# Nanobody variants against a DUF4280 domain-containing protein

Target, a DUF4280 domain-containing protein from Actinomycetes: MPGYLLTTATVATCPHGGSASFTASQDRVLADGAPVLVVSDSTTIAGCPFMVGNVASPCTTVRWQAPAVRVTAGDPVLLDTSVGLCLSAASAPQGTLQISTNQSKVEGT

Starting nanobody, numbered sequentially along the chain: EVQLVESGGGLVQAGGSLRLSCVASGISIRNHALAWYRQPPGNERDWVATIFGDETFYADSVKGRFTVSRDNAKNTLYLQMNSLEPEDTATYYCWDFNNEIWGQGTLVTVSS

Here is the predicted structure of the unmutated complex.
Amino acid sequence: MPGYLLTTATVATCPHGGSASFTASQDRVLADGAPVLVVSDSTTIAGCPFMVGNVASPCTTVRWQAPAVRVTAGDPVLLDTSVGLCLSAASAPQGTLQISTNQSKVEGT
Amino acid sequence: EVQLVESGGGLVQAGGSLRLSCVASGISIRNHALAWYRQPPGNERDWVATIFGDETFYADSVKGRFTVSRDNAKNTLYLQMNSLEPEDTATYYCWDFNNEIWGQGTLVTVSS
Repeated sequence: MPGYLLTTATVATCPHGGSASFTASQDRVLADGAPVLVVSDSTTIAGCPFMVGNVASPCTTVRWQAPAVRVTAGDPVLLDTSVGLCLSAASAPQGTLQISTNQSKVEGT
Repeated sequence: EVQLVESGGGLVQAGGSLRLSCVASGISIRNHALAWYRQPPGNERDWVATIFGDETFYADSVKGRFTVSRDNAKNTLYLQMNSLEPEDTATYYCWDFNNEIWGQGTLVTVSS
């Protein structure tokens, strides 16, 4: 299934409202004017208020799966159909990243 | 309709083994983040294990004893539970992080 490429301009949150920050490993391949993201790029989360019981367990990082099969920028690119698993500092999965804004001009498979 | 249905629970003696299954219908679990949770009697639901792609994640209390796996062709998530302890007594639920749905649960009772 095709999806739209994720870029440094993509807006996404964890299920608890923490904000994603993307670091692109390259700045030559663009979609809608912003560097595209690849599966190996770092994604971090700030401001997550999640609690397990009474103990704070904020989402801090994202693990990606299901990148594009055919489209690369050194590594497979991330699509809005890709899955970002949100992890706590203890590497406990706590939900999937939710994309609220992304470019709608460039698709890939 | 999207459903997750757990099975394989039962009564087992401490030190024993069980394998739980969670069959998904109405969706494909391919590329999903899938998890097992458990709810001990009178307690909150606790995370047990997650599988995501080729990666597996485990709560400290089950590491080395439990193995999560899946068979995409059968649309099924598994939990192999070895060296069971009475503290493992709980209702076990599967969870799909992508669709945010729960199964109905399967009861595991570990007797001493």

Every structure and every effect on binding described here was computed, and none was measured.

## The CDR2 and CDR3 side chains

The first variant made T50W and F97Y in the starting design, the initial baseline. The binder's T50 lay against target P93, and its F97 against target P93, Q94 and G95. The variant was predicted to bind much more weakly, with no reliable pose. Tryptophan may have been too large beside the proline, though the tyrosine's hydroxyl could also have interfered.

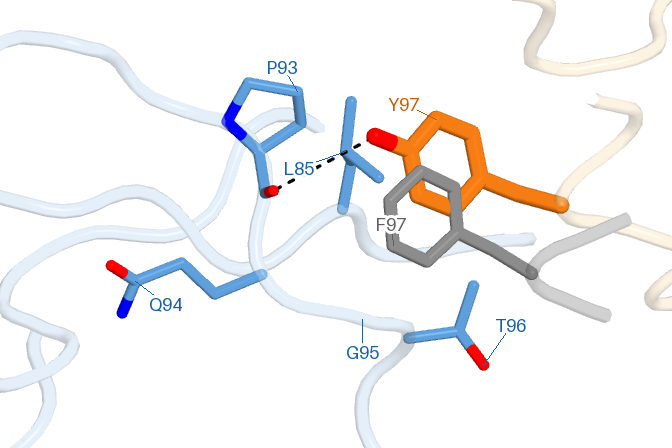
F97Y near target P93, Q94 and G95, with the old side chain in gray, the new one in orange and target residues in blue. Throughout, dashed lines are the polar contacts of just the one model drawn; the text counts only contacts that most of the models share.

T50I was paired with F52L. Binder T50 touched target P93, while binder F52 spread across target R63, W64, Q65, V83 and L85. The pair was expected to hurt badly, and no trustworthy complex emerged. Both new residues were hydrophobic, which suggested that shape mattered here as well as greasiness.

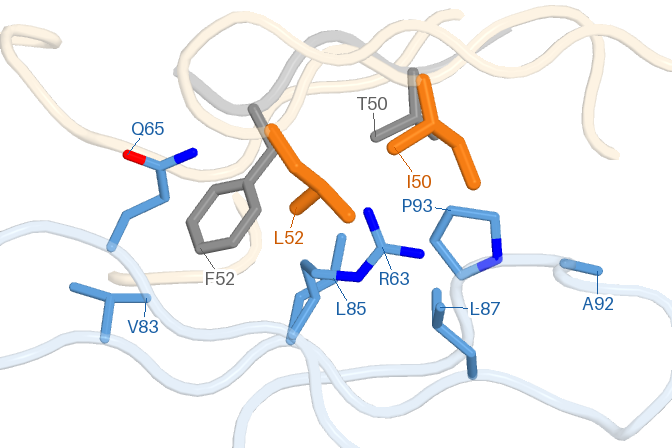
F52L and T50I laid onto the earlier pose, near target R63, V83, L85 and P93.

F52H and G53A altered that same ring and the neighboring binder glycine, which only grazed target Q65. Predicted binding was far weaker, and the binder's placement was uncertain. Histidine may have been too polar for the target's V83 and L85, or alanine may have strained a turn suited to glycine.

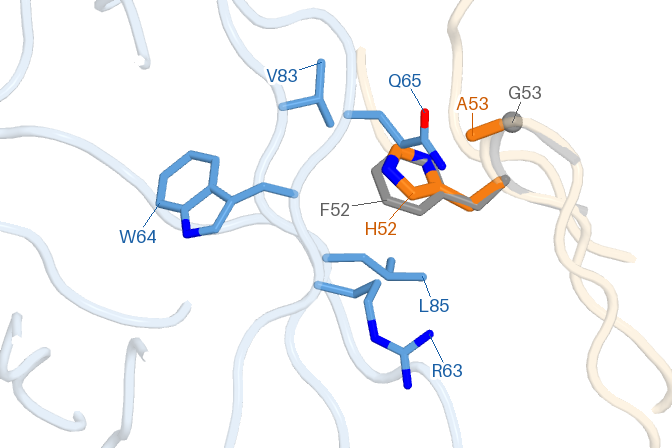
F52H and G53A laid onto the earlier pose, near target R63, Q65, V83 and L85.

In CDR3, N98F and E100D replaced residues at the fringe: N98 brushed target V83 and T96, and E100 brushed target Q98. This variant was predicted to bind much more weakly and had no dependable pose. Such faint original contacts did not explain the loss.

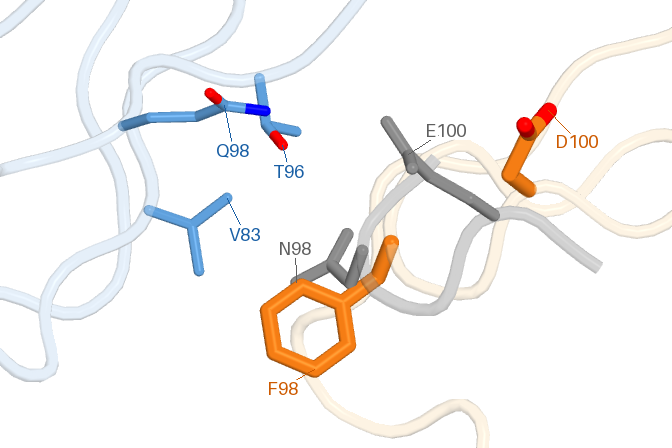
N98F and E100D near target V83, T96 and Q98.

## CDR1 and the CDR2 hairpin

Before the mutations A33L and D54N, binder A33 scarcely reached target L85, and D54 scarcely reached target Q65. The variant was predicted to bind more tightly and became the baseline. L33 rested on target P93, Q94 and G95, while N54 made no lasting contact.

The pose also shifted. The binder's framework residues Y37, E44 and W47 gained contacts with target V52, V55 and S91, respectively. Binder N31 left target A66, and binder F52 left target R63 and W64. Leucine plausibly filled space that alanine had left open, although the removal of a charge at position 54 could also have contributed.

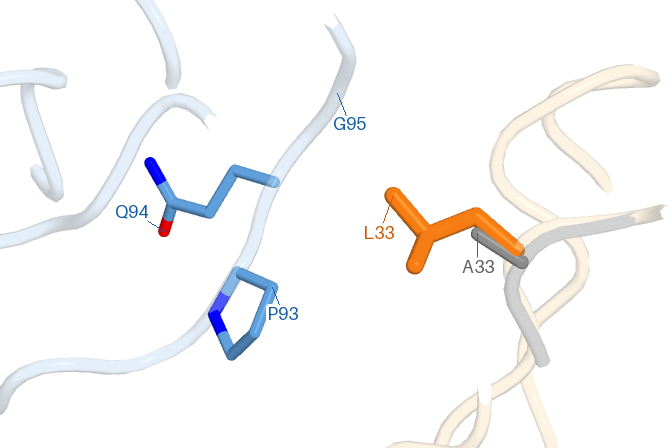
A33L against target P93, Q94 and G95, with the old binder laid onto the new pose.

F52Y and F57L were made on this baseline, where binder F52 covered target V83 and L85, and F57 covered target R63, L85 and P93. They were expected to hurt considerably. Y52 kept its partners and added target T96, but L57 no longer reached L85. Binder L33 also lost target Q94, and binder E55 lost its hydrogen bond to target Q65. Leucine may have been too small to span the surface the ring had covered.

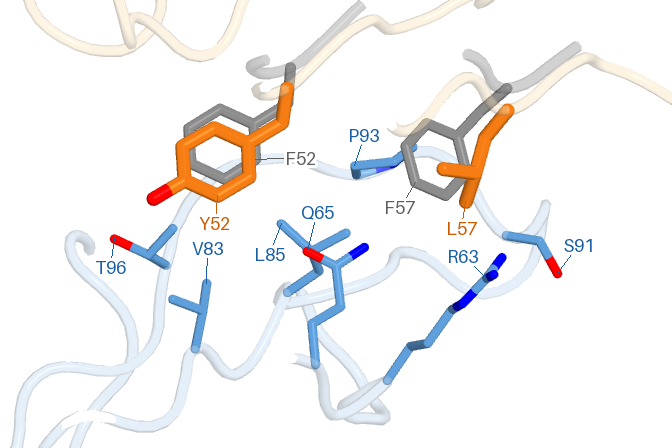
F57L and F52Y near target R63, V83, L85, P93 and T96.

F57W came with F97M, which replaced a binder ring now lying against target F50 and Q94. Predicted binding was about unchanged, so the baseline stayed. W57 held target L85 and P93, M97 moved to target P15 and G95, and binder W95 took up target F50 and Q94. Binder R45 gained target V52, while the L33 contact with Q94 and the E55 hydrogen bond were lost. Large nonpolar replacements seemed tolerable, with gains offsetting losses.

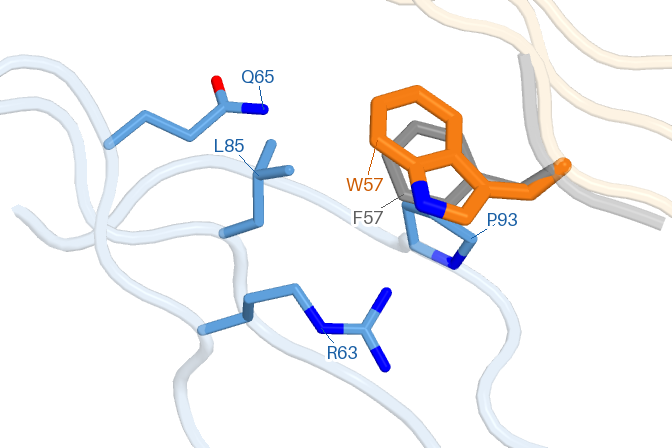
F57W near target R63, L85 and P93.

E55Q was combined with F57L, again replacing the ring on target R63, L85 and P93. Binder E55 had formed a salt bridge with target R63 and a hydrogen bond with target Q65. Much weaker binding was predicted. Neutral Q55 kept the hydrogen bond but not the salt bridge, L57 held only P93, and binder L33 slipped off target P93 and Q94. The lost charge pair and the thinner packing were both plausible causes.

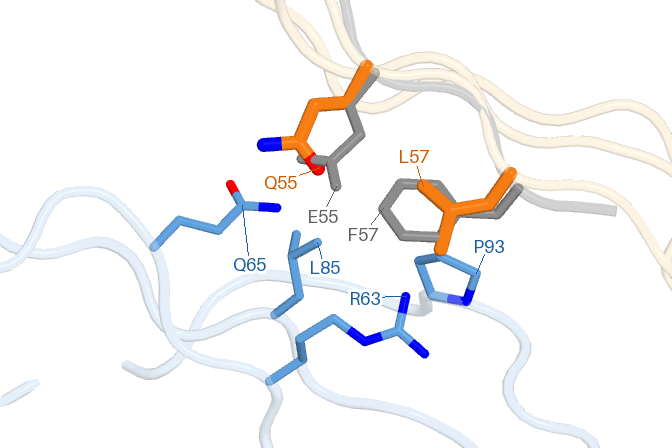
F57L and E55Q near target R63, Q65, L85 and P93.

F57P and F97N exchanged the binder's ring on target R63, L85 and P93 and its ring on target F50 and Q94. The mutations were expected to hurt severely. P57 retained only P93, and N97 just skimmed target H16, Q94 and G95. Binder W95 reached target F50 and R45 reached target V52, but these gains apparently could not replace the buried aromatic surface. Proline may also have distorted the CDR2 backbone.

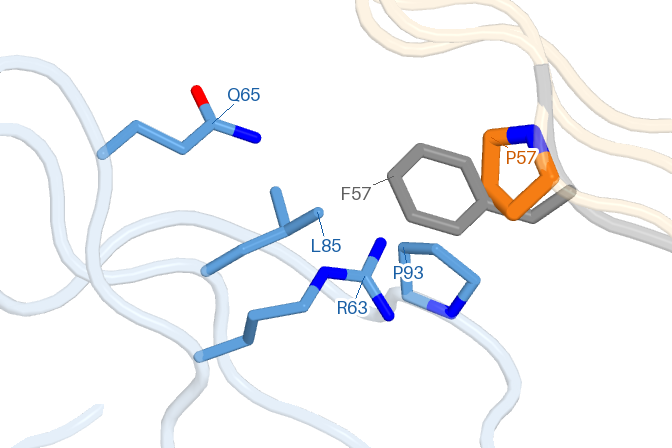
F57P near target R63, L85 and P93.

F52Y was then tried with F57N, changing the binder residues that covered target V83 and L85, and target R63, L85 and P93, respectively. The variant was predicted to bind more weakly. Y52 lay on target L85 and T96, while N57 kept P93, gave up L85 and hydrogen-bonded to R63. The drop was milder than for F52Y with F57L, so alongside Y52 asparagine fared better than leucine, perhaps because of that hydrogen bond.

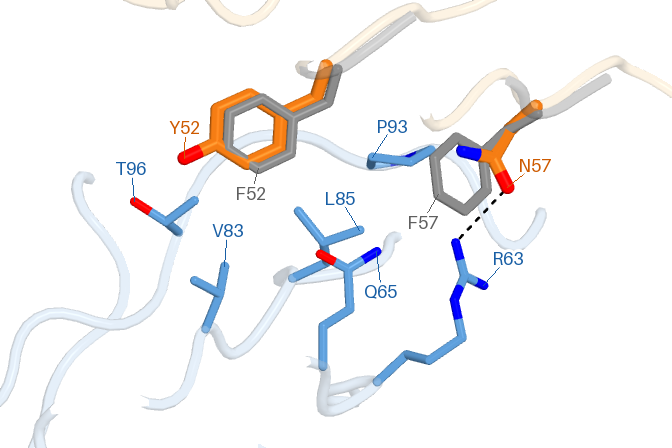
F52Y and F57N near target R63, L85, P93 and T96.

## Around the target's P93, Q94 and G95

L33Y and F52H changed the binder's contacts with target P93, Q94 and G95 and with target V83 and L85, respectively. They were expected to hurt. Y33 kept the leucine's partners, added target L85 and hydrogen-bonded to target T96, whereas H52 made only glancing contact with T96. Binder E55 lost its salt bridge to target R63, and other contacts rearranged. The tyrosine's wider reach probably did not make up for the packing lost at position 52.

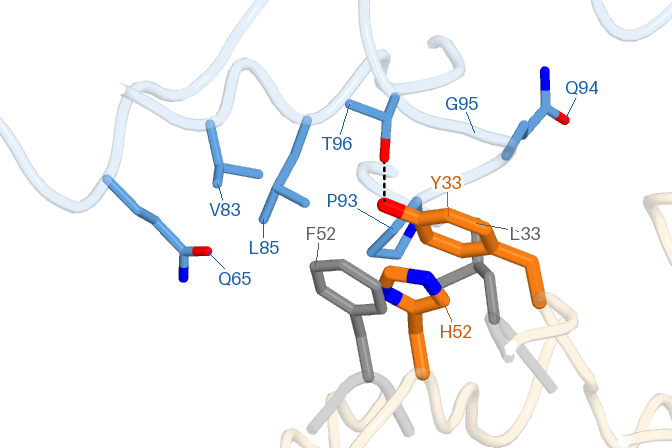
L33Y and F52H near target L85, P93, Q94, G95 and T96.

With T50V and F52W, the binder's threonine on target P93 became a nonpolar residue of similar size, and its ring on target V83 and L85 grew larger. The prediction was for far weaker binding. Yet V50 still touched P93, and W52 kept its partners while adding target Q65 and T96. The contacts did not account for this result, and touching more of the target was no guarantee of a better prediction.

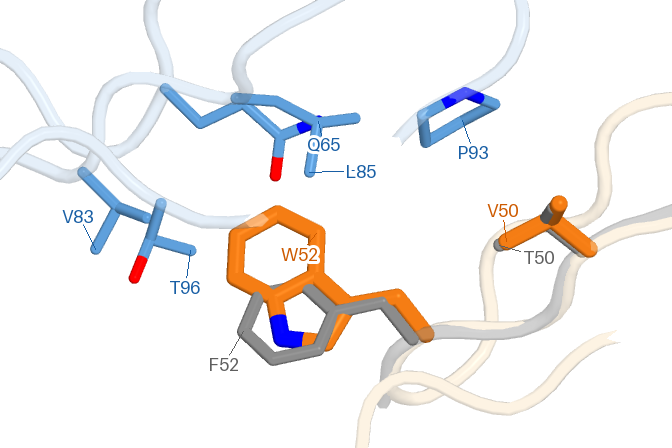
F52W and T50V near target Q65, V83, L85, P93 and T96.

L33F and T50R enlarged binder residues that both touched target P93, with L33 also covering Q94 and G95. The variant was predicted to bind much more weakly, and its pose could not be established. A ring had been accommodated at position 33 in the L33Y variant, so the long, charged arginine seemed the likelier problem, though neither mutation was tested alone.

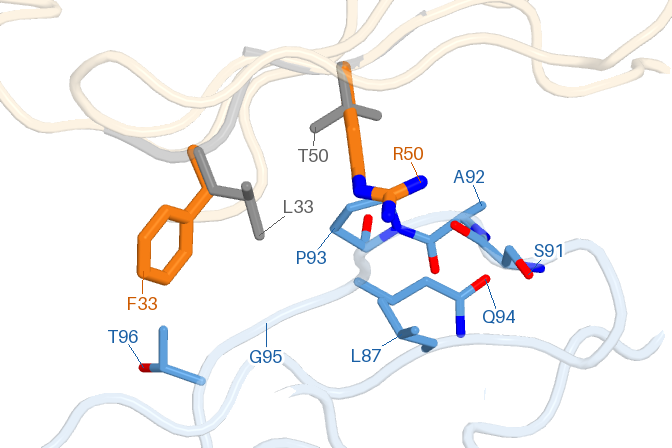
L33F and T50R laid onto the earlier pose, near target A92, P93, Q94 and G95.

L33M replaced the same leucine on target P93, Q94 and G95, and was joined by E100K at a binder position with no persistent target contact. Tighter binding was predicted, and this variant became the baseline. M33 kept the leucine's partners, and K100 lightly touched target P15. Binder R45 gained target V52, and binder W95 gained target F50. Flexible methionine may have let the surfaces settle together, but the charge reversal could equally have helped.

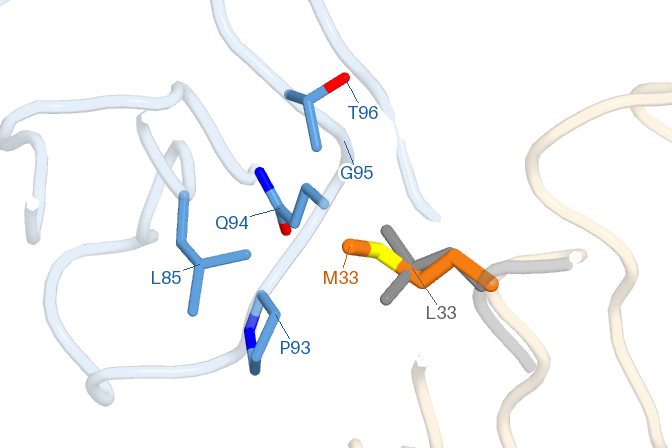
L33M near target P93, Q94 and G95.

M33S and F52V shortened the methionine on target P93, Q94 and G95 and the binder ring that now lay on target L85 and T96. The pair was expected to hurt greatly. S33 only grazed target G95 and T96, V52 of the binder kept just L85, and binder W47 lost target S91. Binder T50 gained a hydrogen bond to the backbone of target P93, which was probably too little to offset the lost nonpolar packing.

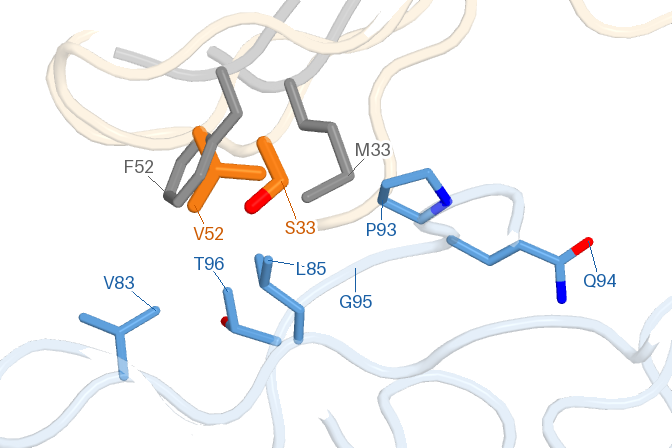
M33S and F52V near target L85, P93, G95 and T96.

## The aromatic residues of CDR2 and CDR3

In the baseline, binder F57 sat on target L85 and P93, and binder F97 on target F50 and Q94. The variant carrying F57H and F97P was predicted to bind far more weakly. H57 kept P93 and hydrogen-bonded to target R63 but left L85, and P97 hardly reached Q94. Binder R45 also lost target V52. A polar contact again seemed insufficient to replace hydrophobic cover, and proline may have bent CDR3.

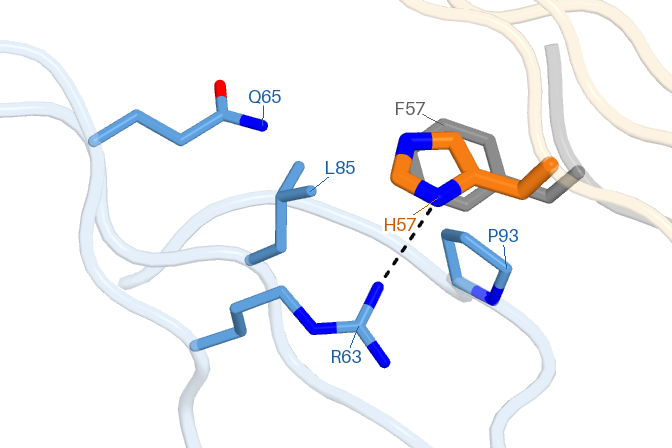
F57H near target R63, L85 and P93.

F52Q and F97Y changed the binder's rings on target L85 and T96 and on target F50 and Q94, respectively. They were expected to hurt substantially. Q52 made only faint contact with L85 and T96, while Y97 kept its partners and added a hydrogen bond to the backbone of target P93. Lost packing at position 52 was the more visible cause, but F97Y had also appeared in an earlier, much poorer variant and could not be cleared.

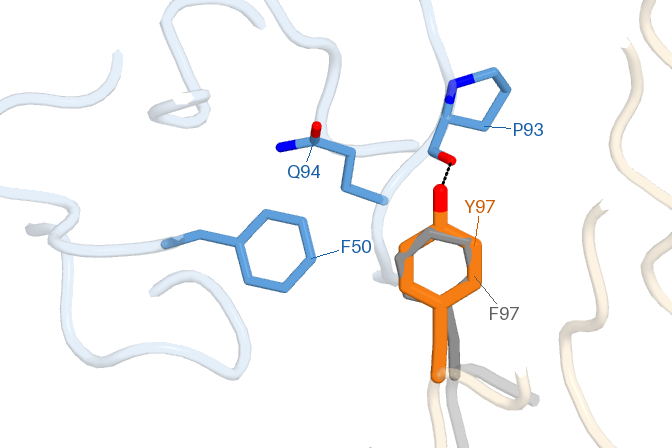
F97Y near target F50, P93 and Q94.

## The resulting interface

The best design carried A33M, D54N and E100K. It was predicted to bind far more tightly than the starting nanobody, and its interface was modelled with confidence.

Its sequence was: EVQLVESGGGLVQAGGSLRLSCVASGISIRNHMLAWYRQPPGNERDWVATIFGNETFYADSVKGRFTVSRDNAKNTLYLQMNSLEPEDTATYYCWDFNNKIWGQGTLVTVSS

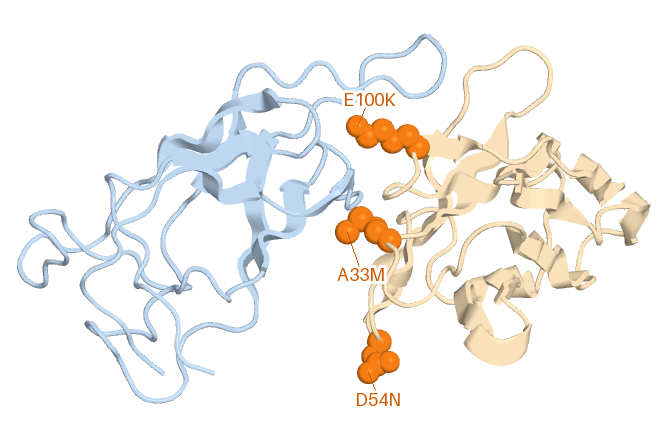
The whole final complex, with the target in pale blue, the binder in pale orange and the side chains that differ from the start as orange spheres.

The predictions favored nonpolar cover over the target's P93, Q94 and G95 and the nearby L85. At binder position 33, a medium-sized hydrophobic residue, leucine or methionine, featured in both improvements. Position 50 was best left as a small threonine against target P93, since every variant that changed it did far worse. The same preference for the original held for binder F52, on target L85 and T96, where smaller, larger and more polar replacements all appeared in poorer variants.

Binder position 57 favored a large hydrophobic ring spanning target L85 and P93, and position 97 a sizeable nonpolar side chain near target F50 and Q94. Phenylalanine served at both, and tryptophan at 57 with methionine at 97 was tolerated. Around this core, binder E55 hydrogen-bonded to target Q65, W47 covered target S91, A92 and P93, and W95 met target F50. The binder's framework residues Y37, R45 and W102 surrounded target V52, with E44 against target V55.

The predictions argued against bulk or charge at binder position 50, small residues or prolines in place of the aromatic rings, and trading nonpolar packing for a hydrogen bond. Because mutations were always made in pairs, these preferences for individual positions remained inferences.